Student: The target is a response regulator from Spirulina: MTHILVVEDSRTQRHLIARWLVKKNFQVTTVRDGLEALKQIRKQPPDIVLLDVVMPHMNGYEICRFLKSNRRTEQIRVILCSTKSTQIDRYWGLKQGADAYLCKPFKSKELLQTILRLVPPPTAT
The starting nanobody is: QVQLVESGGGLVQAGGSLRLSCAASRRGILFQEMAWFRQAPGKEREFVAKIEWLDGDTTYGDSVKGRFTISRDNAEYLVYLQMDSLKPEDTAVYYCAAALKSSDGVGPELYDYWGQGTQVTVSS

Predicted structure:
Amino acid sequence: MTHILVVEDSRTQRHLIARWLVKKNFQVTTVRDGLEALKQIRKQPPDIVLLDVVMPHMNGYEICRFLKSNRRTEQIRVILCSTKSTQIDRYWGLKQGADAYLCKPFKSKELLQTILRLVPPPTAT
Amino acid sequence: QVQLVESGGGLVQAGGSLRLSCAASRRGILFQEMAWFRQAPGKEREFVAKIEWLDGDTTYGDSVKGRFTISRDNAEYLVYLQMDSLKPEDTAVYYCAAALKSSDGVGPELYDYWGQGTQVTVSS
């Protein structure tokens, strides 16, 4: 079962995204900031991190770079999420090693298609 | 611009203890490894200890093993060196260092950022 870590400060958005992904048979863990994300990754590394770029104290670009700079975490797929939609923003995210970049607001279908491009679909059994 | 800042150095009698601290001058930069090095006058810079972020694994130089303890406060981006049973041979400038990437080695060339150092003097 594919494990997705959702890093989102908004409680409403965190809950909504988690519901979308659980309905699609993903294992979901949610955290509200970058420090909690890193603690969770140490405890139980996910297959994918859905990571808000703009967060207090530590941005998603830095967390992405950090994860990709260690052989034991570099395999974790990183999807960056942001209201910043310029080509420069996407380029910088991908340069930090992100596997995908989603512009907010995004629909559940767009998120799911992005996830399925990065990992195989979950098995119903 | 990242700057590492050491504190806690000073003069102590042999057999005593000191605790060094190292903090990044700017938050928001993550390091895979943090380390302490030391340099006595006329000697090359010597590896003292390192701590890795992922597992908290620690590595010690042979001359300090069993006497020094490195630790890390991940929430505050702080690293500490507890130095016990100090000897005059421990007298040196102690440097904090940080690496952006993880590695298996302990050479100074593996570290991307360095502090300015703090003096530790152990008297007889």
């Amino acid at each position: 079962m594919t494990h997705i870590l959702v890093v989102e400060d908004s409680r409403t958005q965190r809950h909504l995204i988690a519901r979308w992904l659980v309905k699609k048979n993903f294992q979901v863990t949610t955290v509200r900031d970058g420090l909690e994300a890193l603690k969770q990754i140490r405890k139980q590394p996910p297959d994918i991190v859905l990571l808000d770029v703009v967060m207090p104290h530590m941005n998603g670009y830095e967390i992405c770079r950090f994860l990709k700079s260690n052989r034991r975490t570099e395999q974790i797929r990183v999807i960056l999420c942001s209201t910043k939609s310029t080509q420069i923003d996407r380029y910088w995210g991908l340069k930090q090693g992100a596997d995908a970049y989603l512009c907010k607001p995004f629909k559940s279908k767009e998120l799911l298609q992005t996830i399925l491009r990065l990992v195989p679909p979950p098995t119903a059994t | 611009q990242v700057q590492l800042v050491e504190s806690g150095g000073g003069l102590v009698q042999a057999g005593g203890s000191l605790r060094l601290s190292c903090a990044a001058s700017r938050r928001g930069i993550l390091f895979q490894e943090m380390a302490w090095f030391r340099q006595a006058p006329g000697k090359e810079r010597e590896f003292v200890a390192k701590i890795e972020w992922l597992d908290g694994d620690t590595t010690y130089g042979d001359s300090v093993k069993g006497r020094f303890t490195i630790s890390r406060d991940n929430a505050e981006y702080l690293v500490y060196l507890q130095m016990d049973s100090l000897k005059p041979e421990d007298t040196a400038v102690y440097y904090c260092a940080a690496a952006l990437k993880s590695s298996d080695g302990v050479g100074p060339e593996l570290y991307d950022y360095w502090g300015q150092g703090t003096q530790v003097t152990v008297s007889s």
Where do they meet?

Tutor: Mainly on target helices bearing Leu38, Arg42 and Glu62 to Ser69, plus neighbouring loops. Binder Leu30 in CDR1 and Trp53 in CDR2 lie against target Leu38 and Phe66, while binder Gln32 and CDR3 hydrogen-bond around target Ser69. Numbering is sequential along each chain. All structures and binding outcomes here are predictions, not experimental findings.

Student: Does Trp53Met + Leu100Asp weaken or strengthen the grip?

Tutor: It weakens the predicted grip. Trp53 covers target Leu38, Arg42 and Phe66, whereas methionine finds no lasting contact. In CDR3, Asp100 trades a backbone hydrogen bond to target Ser69 for a salt bridge to Arg65, apparently too little compensation.

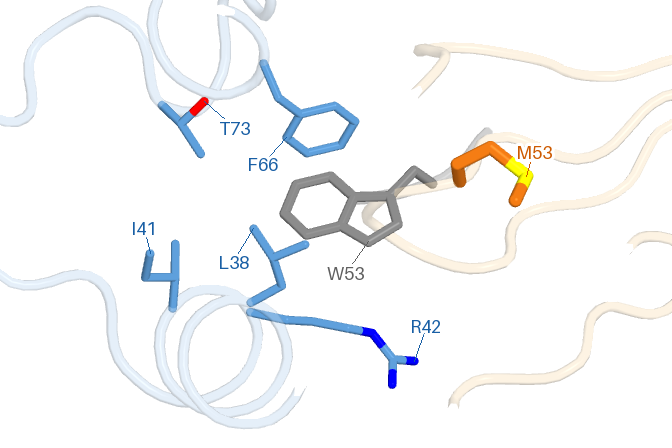
Trp53Met near target Leu38, Arg42 and Phe66, with the old side chain gray, the new orange and target residues blue. Here and below, any dashes link polar atoms that lie close in one sampled model; the description keeps to bonds found in a majority of the models.

Student: How would Ile29His + Leu30Ala change engagement?

Tutor: Predicted engagement weakens greatly, with no reliable pose. Ile29 only grazes target Glu62, but Leu30 nestles among target Leu38, Met58, Glu62, Ile63 and Phe66. Alanine is probably too short for this largely hydrophobic patch.

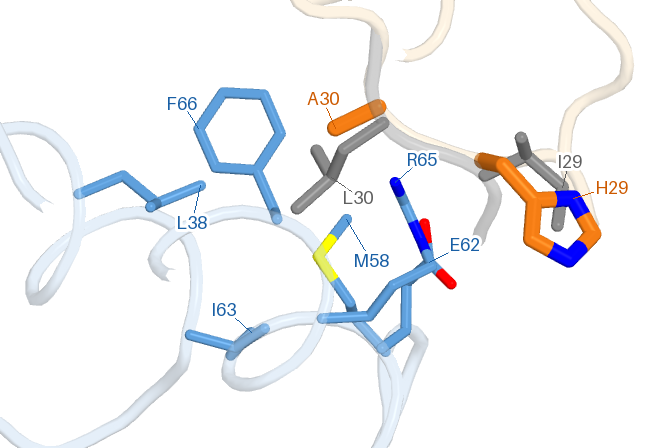
Ile29His + Leu30Ala laid onto the earlier pose, near target Leu38, Met58 and Phe66.

Student: If we make Gly28Asp + Asp55Glu, do we lose affinity?

Tutor: No, predicted affinity rises, so this mutant becomes the incumbent, the design we build on. Binder position 28 still only brushes target His57, Met58 and Glu62. In CDR2, Glu55 loses aspartate's salt bridge to target Arg72, while binder Ser102 gains contact with target Asn70. These contacts don't clearly explain the gain.

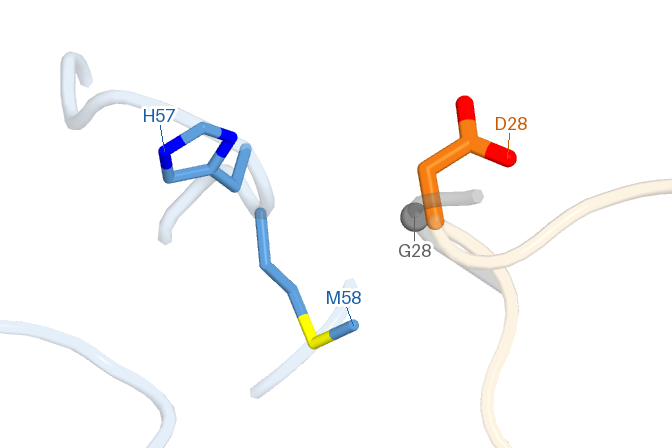
Gly28Asp beside target His57 and Met58.

Student: Would you expect Ile29His + Trp53Val to help?

Tutor: No, it should hinder engagement severely, and no dependable pose emerges. Valine probably cannot span target Leu38, Arg42 and Phe66 as tryptophan's broad ring does. However, both mutants containing His29 lose their pose, so histidine may share the blame.

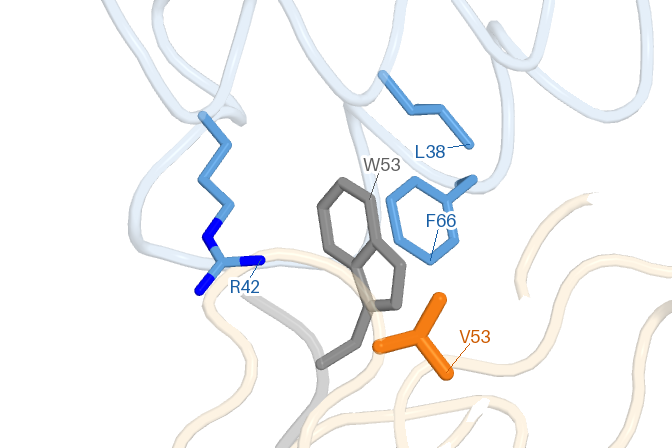
Trp53Val beside target Leu38, Arg42 and Phe66.

Student: Is Leu100Ile + Asp104Phe better, worse or the same as the incumbent?

Tutor: Far worse in predicted binding. The incumbent's Leu100 rests against target Arg65 and makes backbone hydrogen bonds to it and Ser69; isoleucine keeps only the Ser69 bond. Also in CDR3, uncharged Phe104 forfeits aspartate's salt bridge to target Arg71. Either loss could matter.

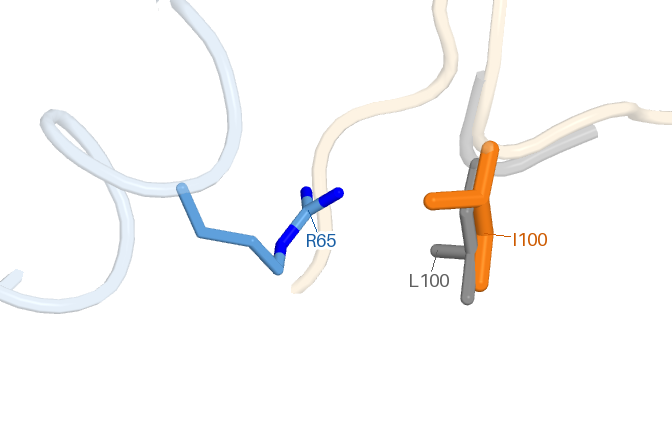
Leu100Ile beside target Arg65.

Student: What is your verdict on Ile29Pro + Leu54Met: help, hindrance or neither?

Tutor: A large predicted hindrance. Met54 touches target Arg42, Arg72 and Thr73 just as leucine does, and Pro29 stays peripheral. Yet backbone hydrogen bonds vanish from binder Leu30 to target Glu62 and from binder Leu100 to target Arg65. Proline's rigid ring may distort CDR1.

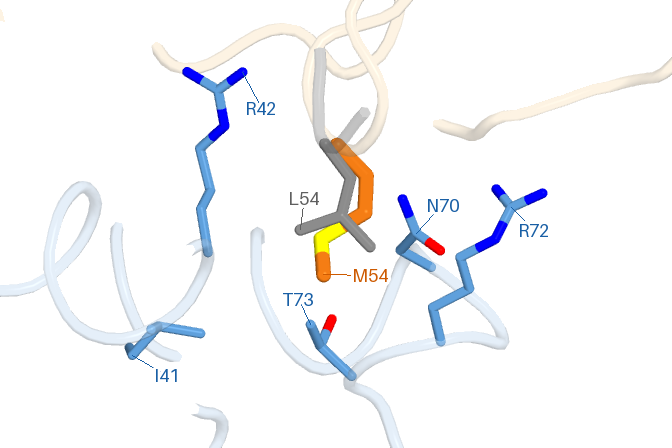
Leu54Met among target Arg42, Arg72 and Thr73.

Student: Does Gln32Leu + Asp57His loosen or tighten the grip?

Tutor: It loosens the modelled grip sharply, leaving no trustworthy pose. Gln32 hydrogen-bonds to target Ser69, Asn70 and the Phe66 backbone, which leucine's nonpolar side chain cannot do. Binder Asp57 only skims target Arg72, so losing glutamine is the likelier cause.

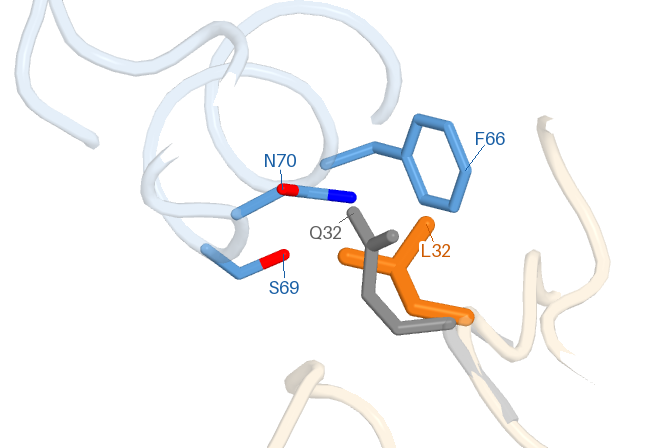
Gln32Leu laid onto the earlier pose, near target Phe66, Ser69 and Asn70.

Student: How would Gln32Asn + Leu100Tyr affect engagement?

Tutor: It is predicted to weaken greatly. Asn32 retains the bonds to target Phe66 and Asn70 but, perhaps because it is shorter, misses Ser69. Tyr100 still leans on target Arg65 but loses the backbone bonds to Arg65 and Ser69. A new bond from binder Ser102 to target Arg71 apparently cannot compensate.

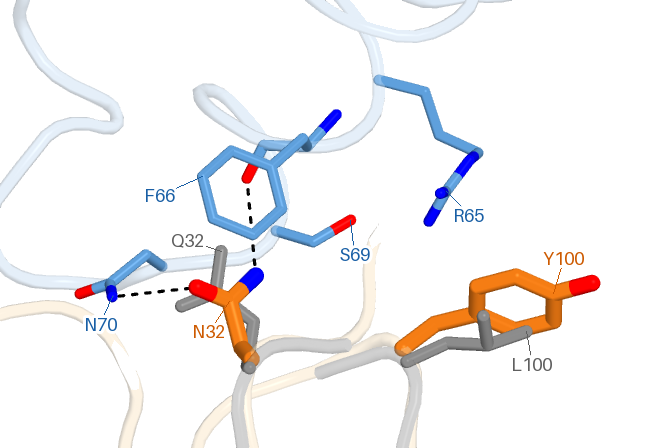
Gln32Asn + Leu100Tyr beside target Arg65, Phe66, Ser69 and Asn70.

Student: Do we lose affinity with Arg27Leu + Leu54Phe?

Tutor: No, we gain predicted affinity, and this mutant is the new incumbent. Phe54 keeps leucine's contacts with target Arg42, Arg72 and Thr73 and adds a backbone hydrogen bond to Arg42, while binder Trp53 now reaches target Thr73. A flat ring plausibly suits the arginines' flat tips. Leu27 gives up a faint contact with target Met58, though removing a positive charge near this arginine-rich site might also contribute.

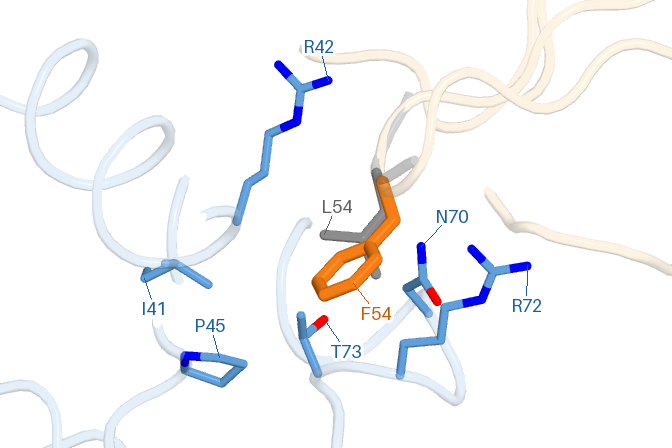
Leu54Phe among target Arg42, Arg72 and Thr73.

Student: Should Gln32His + Trp53Gly help the binder engage?

Tutor: No, it should be a major hindrance, and the pose becomes uncertain. Glycine removes the ring covering target Leu38, Arg42, Phe66 and Thr73. Histidine is polar, but probably cannot reproduce glutamine's hydrogen-bond geometry.

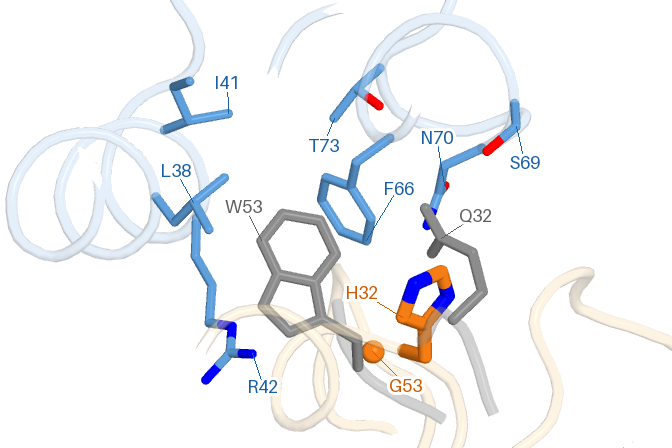
Gln32His + Trp53Gly near target Leu38, Arg42, Phe66 and Asn70.

Student: How does Asp28Gly + Leu30Met compare with the incumbent?

Tutor: Its computed binding is far worse. Met30 still meets target Leu38, Met58 and Phe66, but loses packing against Glu62 and Ile63 and the backbone bonds to Glu62 and Arg65. Gly28 sheds a marginal contact with target Glu62. Leucine's branched shape may matter beyond its hydrophobicity, although the substitutions aren't separated.

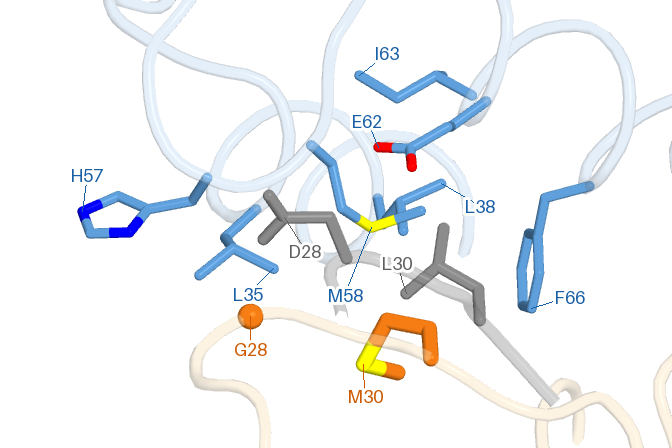
Asp28Gly + Leu30Met near target Met58, Glu62, Ile63 and Phe66.

Student: Is Phe31His + Phe54Tyr a help, a hindrance or neither?

Tutor: A severe hindrance, by prediction. Tyr54 keeps the packing but loses the backbone bond to target Arg42. Binder position 31 hardly meets target Phe66 either way, yet its neighbour Leu30 loses its backbone bonds to target Glu62 and Arg65. Phe31 may help hold CDR1 in shape.

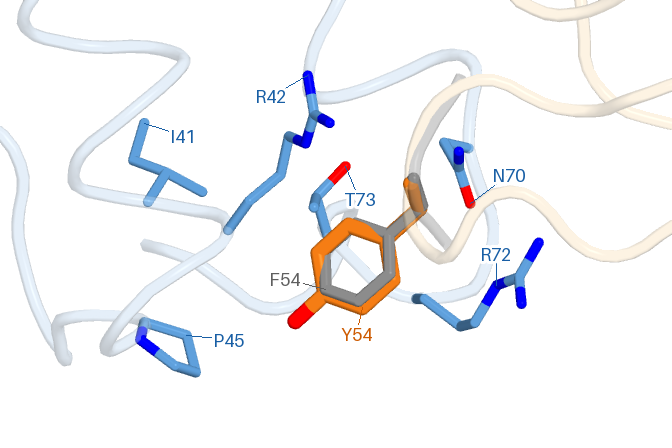
Phe54Tyr among target Arg42, Arg72 and Thr73.

Student: Does Arg26Asp + Asp28Met weaken or strengthen the hold?

Tutor: It weakens the predicted hold. Binder position 26 has no stable contact before or after, while Met28 settles against target His57 and Met58, which aspartate only brushes. Extra contact is no guarantee of improvement, and the contacts leave this decline unexplained.

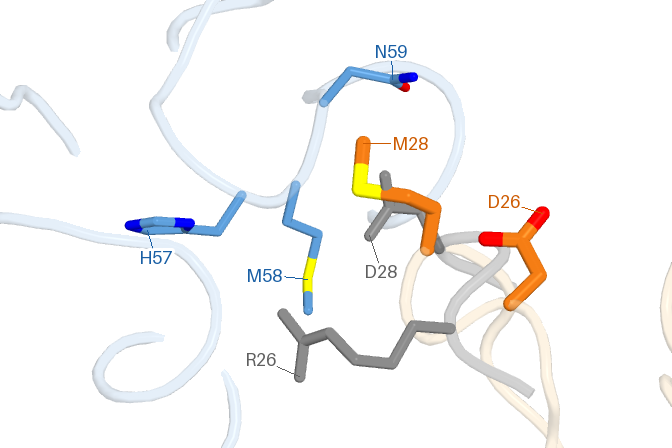
Arg26Asp + Asp28Met near target His57, Met58 and Asn59.

Student: What would Leu30Ala + Ser102Phe do to engagement?

Tutor: Modelled engagement falls steeply, without a credible pose. Alanine again removes leucine's reach into the hydrophobic patch. Ser102 hydrogen-bonds to the backbone of target Ser69 through both its own backbone and its hydroxyl; phenylalanine lacks that hydroxyl and may crowd the spot.

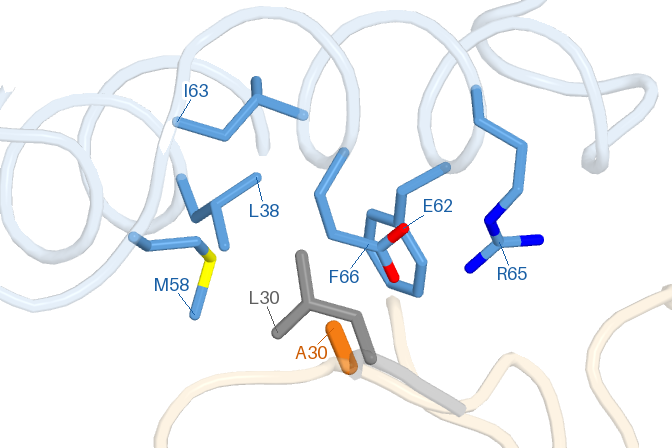
Leu30Ala laid onto the earlier pose, near target Leu38, Ile63 and Phe66.

Student: If we make Gln32Arg + Ser102Lys, do we lose affinity?

Tutor: Yes, predicted affinity drops heavily, and the binder cannot be placed with confidence. Neutral partners for target Ser69 and Asn70 become long, positive side chains, which may fit poorly and be repelled by target Arg71 and Arg72.

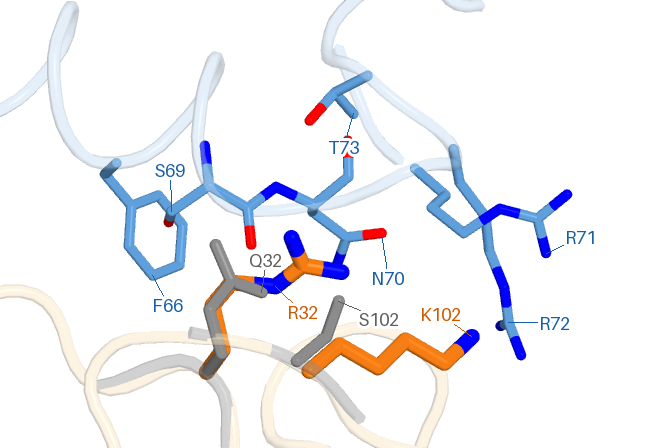
Gln32Arg + Ser102Lys laid onto the earlier pose, near target Ser69, Asn70, Arg71 and Arg72.

Student: Would you expect Arg26Ile + Asp57Gly to help?

Tutor: No, it should hinder engagement. Binder position 26 still makes no lasting contact, Gly57 loses aspartate's faint touch on target Arg72, and binder Trp53 slips off target Thr73. Losing a negative charge near arginine might matter, but the evidence is thin.

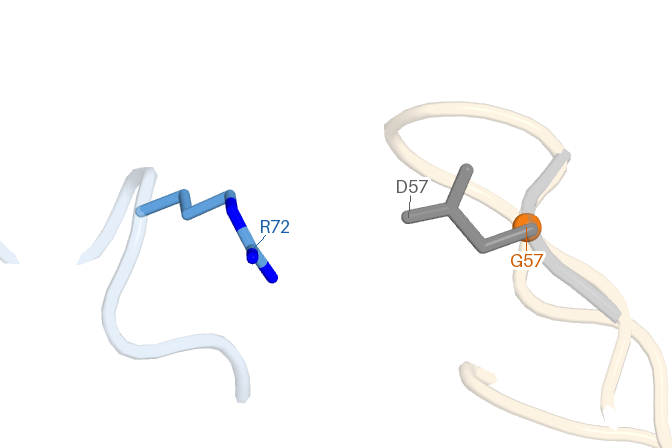
Asp57Gly beside target Arg72.

Student: Is Phe54Leu + Glu55Tyr better, worse or the same as the incumbent?

Tutor: Worse, in the predictions. Leu54 keeps target Arg42 but swaps Arg72 and Thr73 for Leu38 and Phe66. Tyr55 lies against target Arg42 and Arg72, where glutamate only grazes the latter. Meanwhile, binder Leu30 loses packing against target Glu62 and Ile63, and binder Trp53 its bond to target Arg42. The rearrangement seems to cost more than it gains.

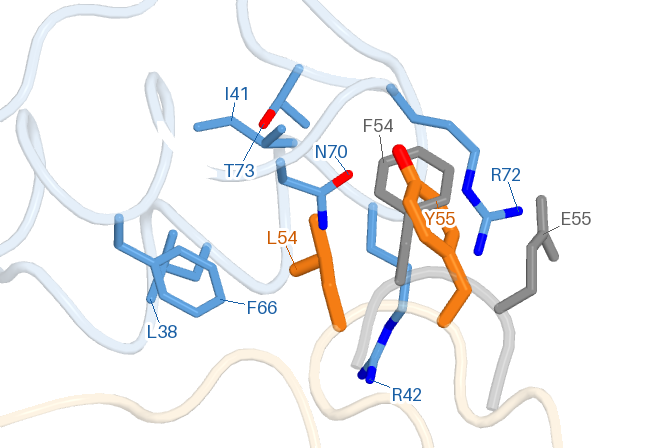
Phe54Leu + Glu55Tyr near target Leu38, Arg42, Phe66 and Arg72.

Student: Which design is best overall?

Tutor: The one carrying Arg27Leu + Gly28Asp + Leu54Phe + Asp55Glu. It is predicted to bind better than the start, with moderate confidence in its interface. Its sequence is: QVQLVESGGGLVQAGGSLRLSCAASRLDILFQEMAWFRQAPGKEREFVAKIEWFEGDTTYGDSVKGRFTISRDNAEYLVYLQMDSLKPEDTAVYYCAAALKSSDGVGPELYDYWGQGTQVTVSS

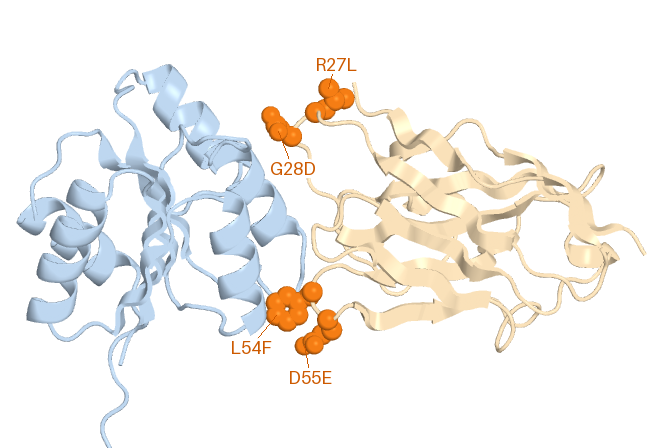
The final complex, target pale blue and binder pale orange, with side chains that differ from the start as orange spheres.

Student: So what does this target want from a binder?

Tutor: The predictions favor branched, hydrophobic Leu30 against target Leu38, Met58, Ile63 and Phe66, with Trp53's broad ring alongside and Phe54 against target Arg42 and Arg72. They favor neutral hydrogen-bonding partners around target Ser69 and Asn70, namely the binder's full-length Gln32 amide, small Ser102 and Leu100 backbone. Target Arg42 also forms a salt bridge with the binder's framework Glu76, though the binder's own Arg72 puts a like charge nearby.

Substitutions come in pairs here, so each individual preference is an inference, especially at the peripheral binder positions 27, 28 and 55. Still, the predictions argue against shrinking binder residues 30 or 53, swapping them for methionine, putting bulky or positive side chains at 32 or 102, or disturbing Ile29 and Phe31 on either side of Leu30.